Side-chain substitutions in a minibinder against a Bacillota Impact protein

The starting design is an 85-residue minibinder that sets its third and fourth helices against the Impact N-terminal domain-containing protein from Bacillota. All structures and binding effects here come from building and scoring models of the interface, not from measurement.

Target sequence: MYRLKEDTMAELEIKKSRFLCYLHKSFSEADAKEFIQQIKKLHPNARHHCYAFIIGEQNELQRSNDDGEPQGTAGVPMLECLANRQMQDTVAVTVRYFGGIKLGAGGLIRAYSKSVSNALDQAVITQKQKRLVYSMTFSYELIGKLDHYFRQNEVTVLDKDYGEQVTYLWMCKEPLDADMAEITNGRFLPEFIEERIVDVEV

Starting design: GRRELLGDDAYDFLAYDVFEGVDDETAEDMRLVLHTQLRHLLRVNHNAYSIADMLQNFYDSFKDHMSPAIQRRVRRHIAEFRRLA

Binder helix 3 supplies most of the interface. Its L32 and V33 lie against the target helix bearing I109, while T36, Q37, H40 and R43 follow the target surface from loop residue G72 along the helix bearing V76, P77 and E80. From binder helix 4, N57 reaches target Q71 and F62 meets target A105. Each variant is made from, and compared with, the best design so far, called the incumbent.

The first variant changes N to G at position 57, where the asparagine lies against target Q71 and hydrogen bonds to it. The substitution is predicted to enhance affinity greatly. Glycine only grazes Q71, but contacts appear elsewhere: binder D29 forms a salt bridge with target R110, and binder V33 and Q37 meet target A105 and G72, respectively. Removing the side chain may let helix 3 settle more closely. This variant becomes the incumbent.

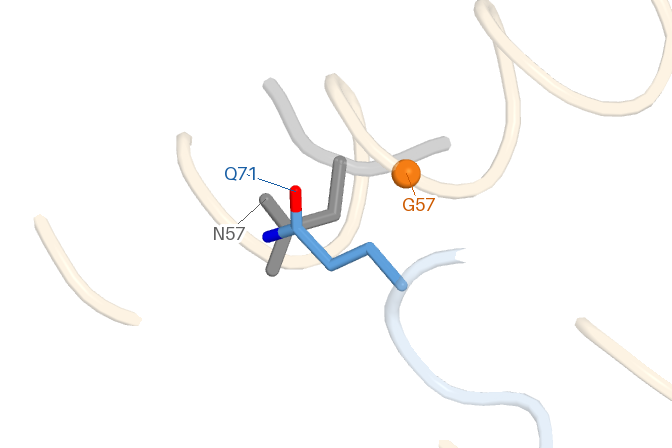
N to G at position 57 beside target Q71, with the old side chain in gray, the new residue in orange and the target's residues in blue. Each close-up shows one of several predicted models, with close polar atoms joined by dashes; the text follows the consensus of the predictions, so the two can differ.

Next comes R to Q at position 43. The arginine hydrogen bonds to the target's strand residue Q62, forms a salt bridge with its E80 and rests on its A83. With glutamine, the interface is expected to become much weaker. No reliable binding pose emerges, perhaps because a shorter, neutral side chain cannot both reach Q62 and pair with the charge of E80.

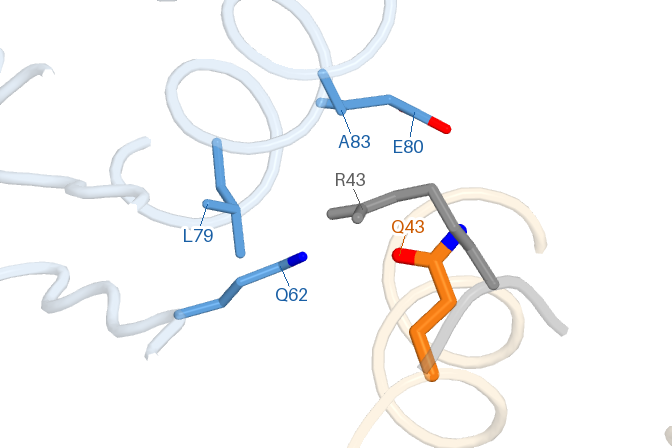
R to Q at position 43, with target Q62, L79, E80 and A83.

Changing F to I at position 62 replaces the binder ring that lies on target A105. The binder ends up binding far worse in the prediction. Isoleucine keeps no consistent contact with the target, suggesting that hydrophobic character is insufficient without the reach of the ring.

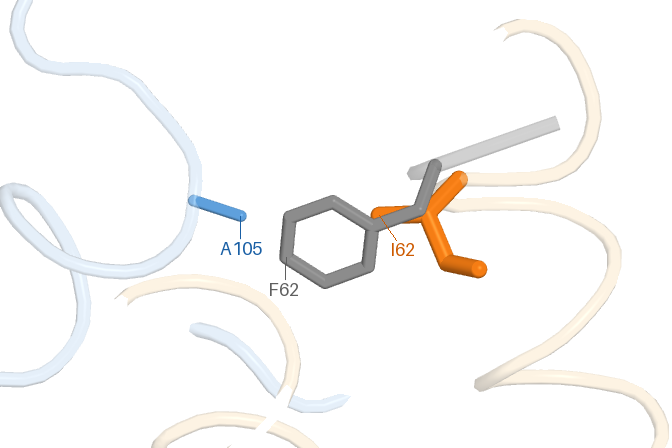
F to I at binder position 62, with target A105.

The substitution of R to I at position 43 puts a branched hydrocarbon where arginine meets target Q62, E80 and A83. It sharply reduces predicted affinity. The binder cannot be placed with confidence; isoleucine might suit the alanine, but offers nothing to the polar partners.

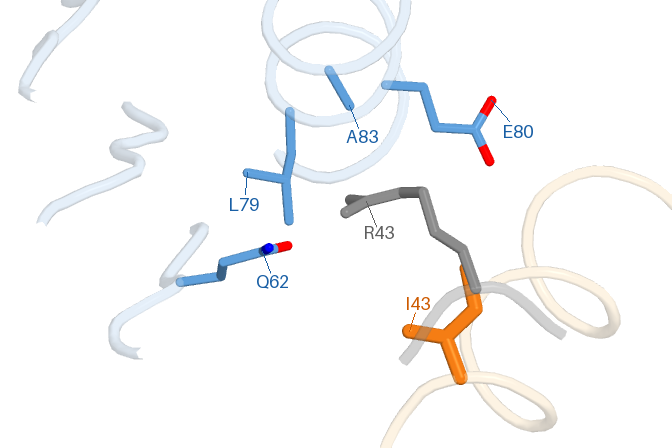
R to I at position 43, with target Q62, L79, E80 and A83.

With R to V at position 43, a still smaller side chain replaces the link to target Q62, E80 and A83. The modelled interface becomes much weaker. The pose is uncertain, and valine presumably lacks both the length and the charge to serve this site.

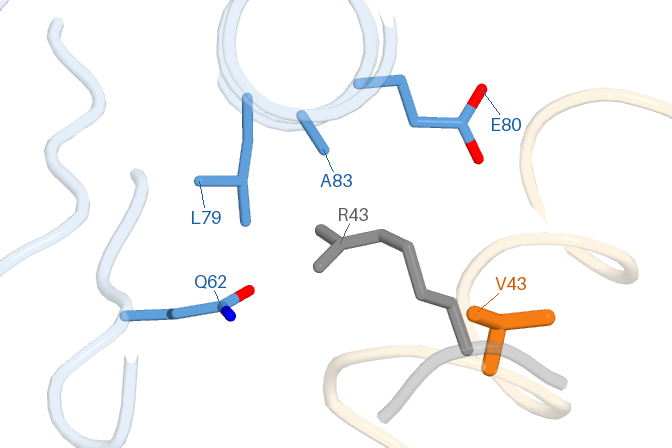
R to V at position 43, with target Q62, L79, E80 and A83.

Another variant changes L to M at position 32, where leucine nestles against target G106, I109 and R110. The binder is predicted to bind worse. Methionine retains I109 and R110 but loses G106. The forked end of leucine probably fills the space over the glycine better than an unbranched chain does.

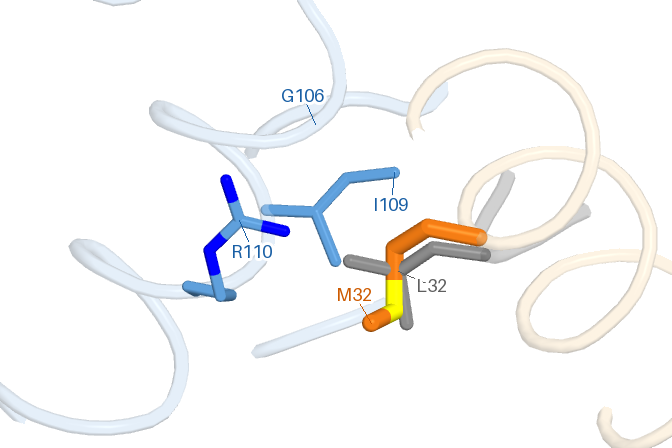
L to M at position 32, with target G106, I109 and R110.

The change of H to M at position 40 replaces a histidine that sits against target V76 and E80 and hydrogen bonds to the latter. It greatly reduces computed affinity. No dependable pose is found. Methionine cannot donate a hydrogen bond to the glutamate, which may account for the loss.

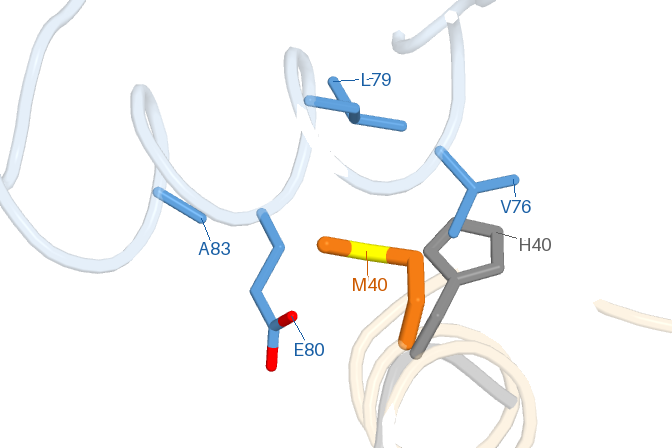
H to M at position 40, with target V76, L79, E80 and A83.

Substituting H to Y at position 40 offers a different polar ring to the histidine's partners, target V76 and E80. The interface is expected to become far weaker, and the binder's placement is again unresolved. Tyrosine can donate a hydrogen bond, but its hydroxyl lies farther from the backbone, so the size and geometry of histidine probably matter too.

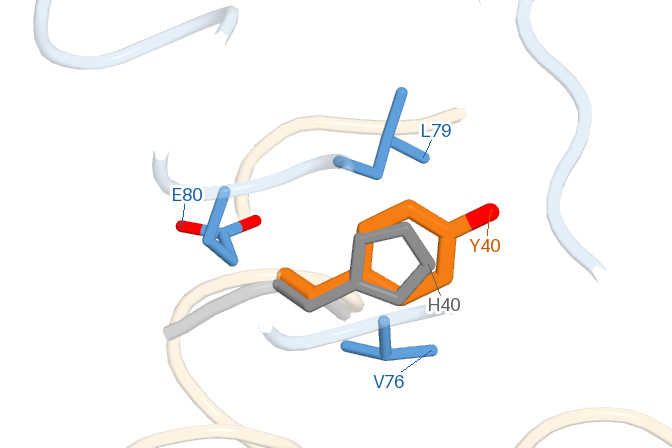
H to Y at position 40, with target V76, L79 and E80.

The next variant changes D to F at position 29. In the incumbent, this aspartate touches target G106 and pairs with the charge of target R110. The binder ends up with much poorer predicted binding and no well-defined pose. Phenylalanine removes the charge and may also crowd the target helix.

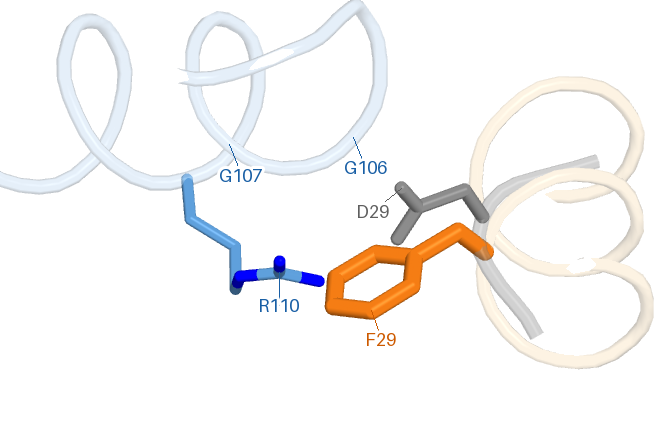
D to F at position 29, overlaid on the earlier design's pose, with target G106, G107 and R110.

Changing D to W at position 29 puts a larger ring at the same contact with target G106 and R110. This substitution also lowers predicted affinity greatly. There is no trustworthy pose to inspect, but both aromatic results are consistent with a site that prefers something small or acidic.

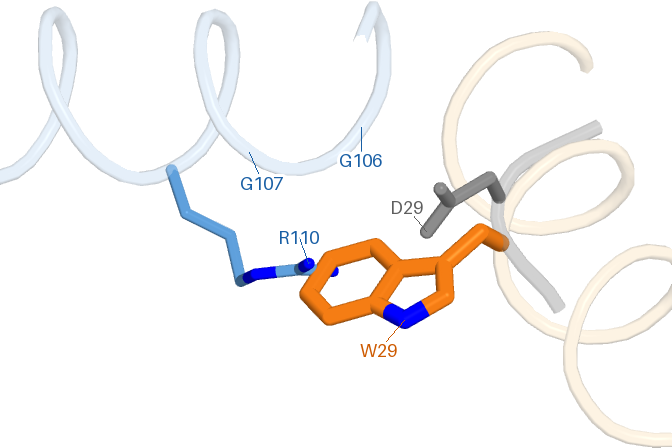
D to W at position 29, overlaid on the earlier design's pose, with target G106, G107 and R110.

In helix 4, M to L at position 54 alters a residue that only brushes target Q71. The modelled interface becomes weaker. Leucine has no lasting target contact, and binder V33 loses its contact with target A105. The effect may be indirect, through a shift in how the binder's helices fit together.

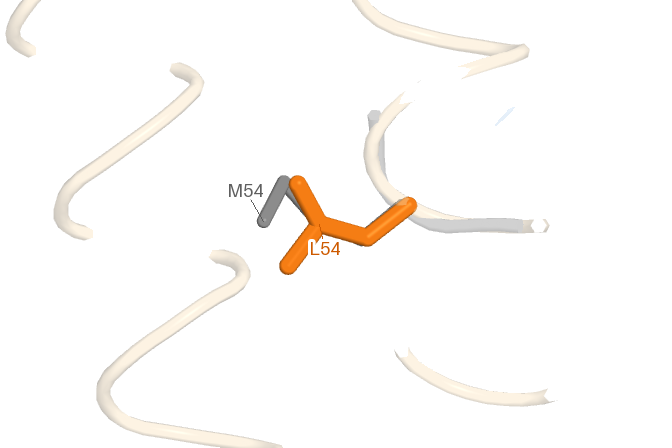
M to L at position 54, with no target residue near enough to be drawn.

The change of T to V at position 36 swaps a hydroxyl for a methyl group on a side chain touching target P77 and I109. The binder is predicted to bind better. Valine keeps only the P77 contact, while binder R39 gains a hydrogen bond to target N84. A wholly nonpolar side chain of similar shape plausibly suits the proline ring. This variant, carrying G57 and V36, becomes the incumbent.

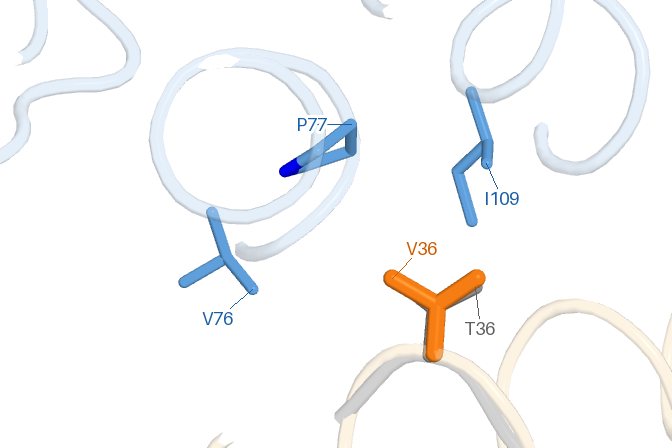
T to V at position 36, with target V76, P77 and I109.

Then V to M at position 36 lengthens the side chain resting on target P77. The substitution reduces predicted affinity, although methionine reaches target E80 and I109 as well as P77. Touching more residues need not mean fitting better: a long, flexible chain may be costly to hold in a space that compact valine already fills.

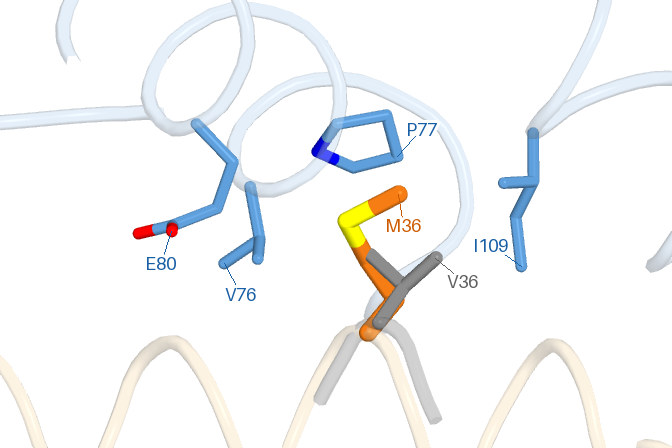
V to M at position 36, with target V76, P77, E80 and I109.

With R to M at position 39, the binder exchanges the arginine that hydrogen bonds to target N84 for a nonpolar residue. The computed interface becomes neither clearly stronger nor clearly weaker. Methionine makes no persistent target contact, so the bond to N84 appears to contribute little. The incumbent keeps R39.

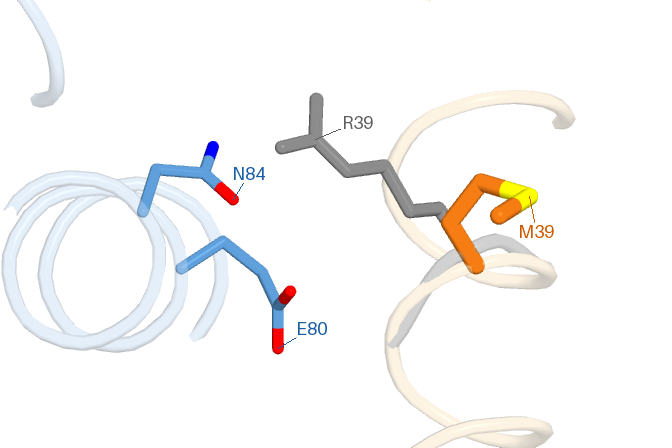
R to M at position 39, with target E80 and N84.

The substitution of R to E at position 43 reverses the charge of the residue contacting target Q62, E80 and A83. The binder is expected to bind far worse, and it has no convincing pose. Repulsion from E80 probably adds to the loss of the salt bridge.

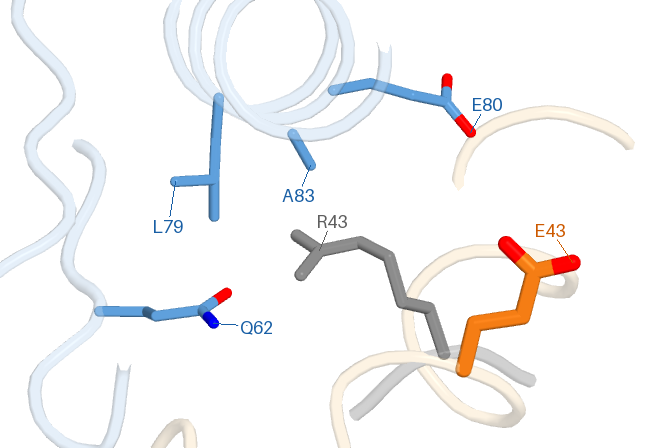
R to E at position 43, with target Q62, L79, E80 and A83.

Changing R to M at position 43 presents a long but uncharged chain to the arginine's partners, target Q62, E80 and A83. Predicted affinity falls steeply, and the binding arrangement is uncertain. Taken with the other replacements here, this suggests that the site needs arginine's charged, hydrogen-bonding tip as well as its reach.

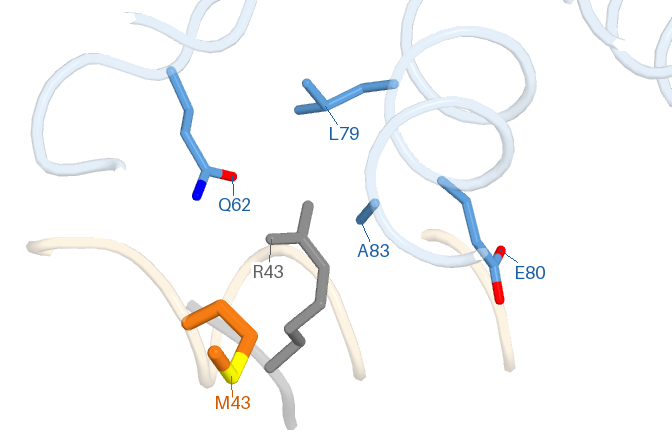
R to M at position 43, with target Q62, L79, E80 and A83.

The change of Q to N at position 37 shortens an amide side chain that hydrogen bonds to the backbone of target G72 and leans on target V76. It enhances predicted affinity. Asparagine keeps the backbone bond and lies against G72 rather than V76. The salt bridge from binder D29 to target R110 and the bond from binder R39 to target N84 both drop out. The shorter amide may hold the loop more snugly, though the contacts do not fully explain the gain. N37 joins G57 and V36 in the incumbent.

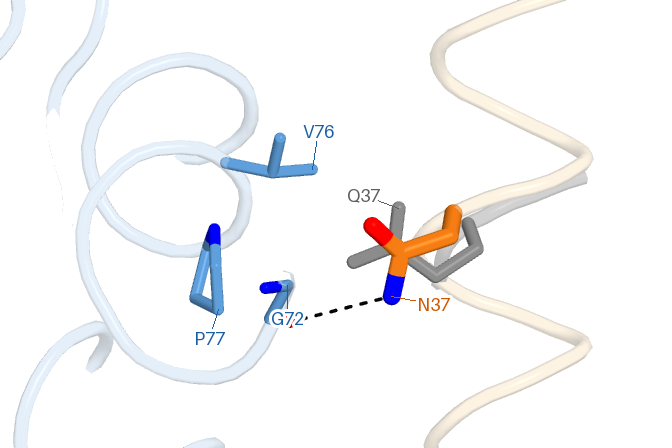
Q to N at position 37, with target G72, V76 and P77.

Substituting V to F at position 33 enlarges a side chain that touches target I109. The interface is predicted to become stronger. Phenylalanine retains I109 and extends to target Q71, G72 and T73, and the salt bridge between binder D29 and target R110 returns. The ring seems to fill a space between the target's loop and helix that valine cannot span. F33 is carried forward.

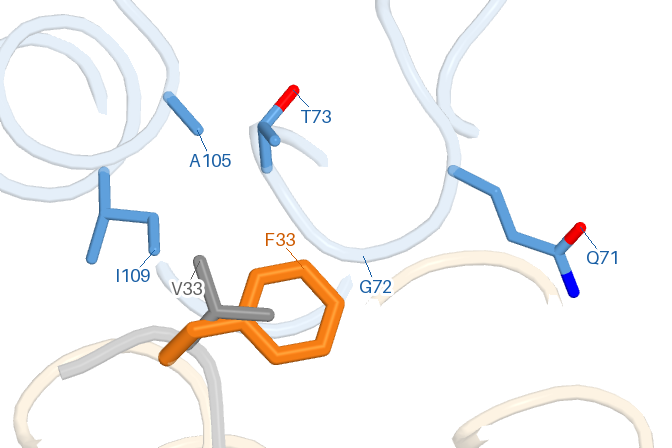
V to F at position 33, with target Q71, G72, T73, A105 and I109.

This variant ranks highest in the series, with far better predicted binding than the starting design and a confidently modelled interface. It combines V to F at position 33, T to V at position 36, Q to N at position 37 and N to G at position 57. In its modelled complex, binder R39 again hydrogen bonds to target N84, and a backbone hydrogen bond links binder D53 with target Q71.

Final design: GRRELLGDDAYDFLAYDVFEGVDDETAEDMRLFLHVNLRHLLRVNHNAYSIADMLQGFYDSFKDHMSPAIQRRVRRHIAEFRRLA

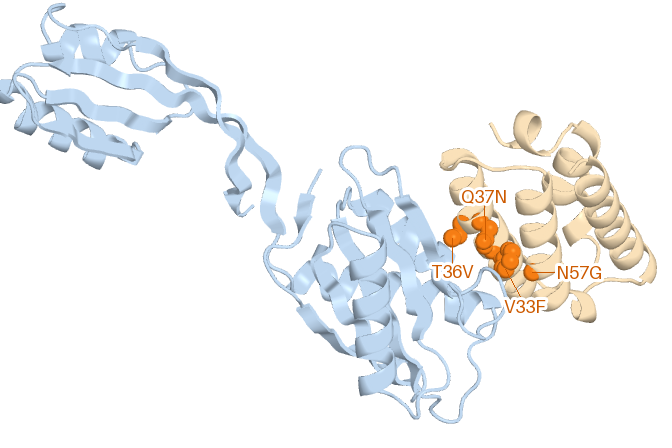
The whole final complex, with the target in pale blue, the binder in pale orange and the side chains that differ from the start as orange spheres.

Against this target, the predictions favor a binder whose helix 3 combines precise polar contacts with well-sized nonpolar ones. Binder R43 and H40 engage target E80, with the arginine also reaching target Q62, and neither tolerates any replacement tried. Toward the other end of the helix, the preferred binder residues are a small, acidic D29 near target R110 and a branched L32 over target G106 and I109. Between these ends, the predictions favor an aromatic F33 spanning the target's loop and helix, a compact, nonpolar V36 on target P77, and the short amide of N37 at the backbone of target G72. On binder helix 4 they favor glycine at position 57, methionine at 54 and phenylalanine at 62, while position 39 on helix 3 appears more forgiving.

The changes to avoid, by the same predictions, are removing the binder's polar partners for target E80, placing large rings at binder position 29, using flexible methionine at 32 or 36, and trading the longer side chains at 54 and 62 for shorter, branched ones.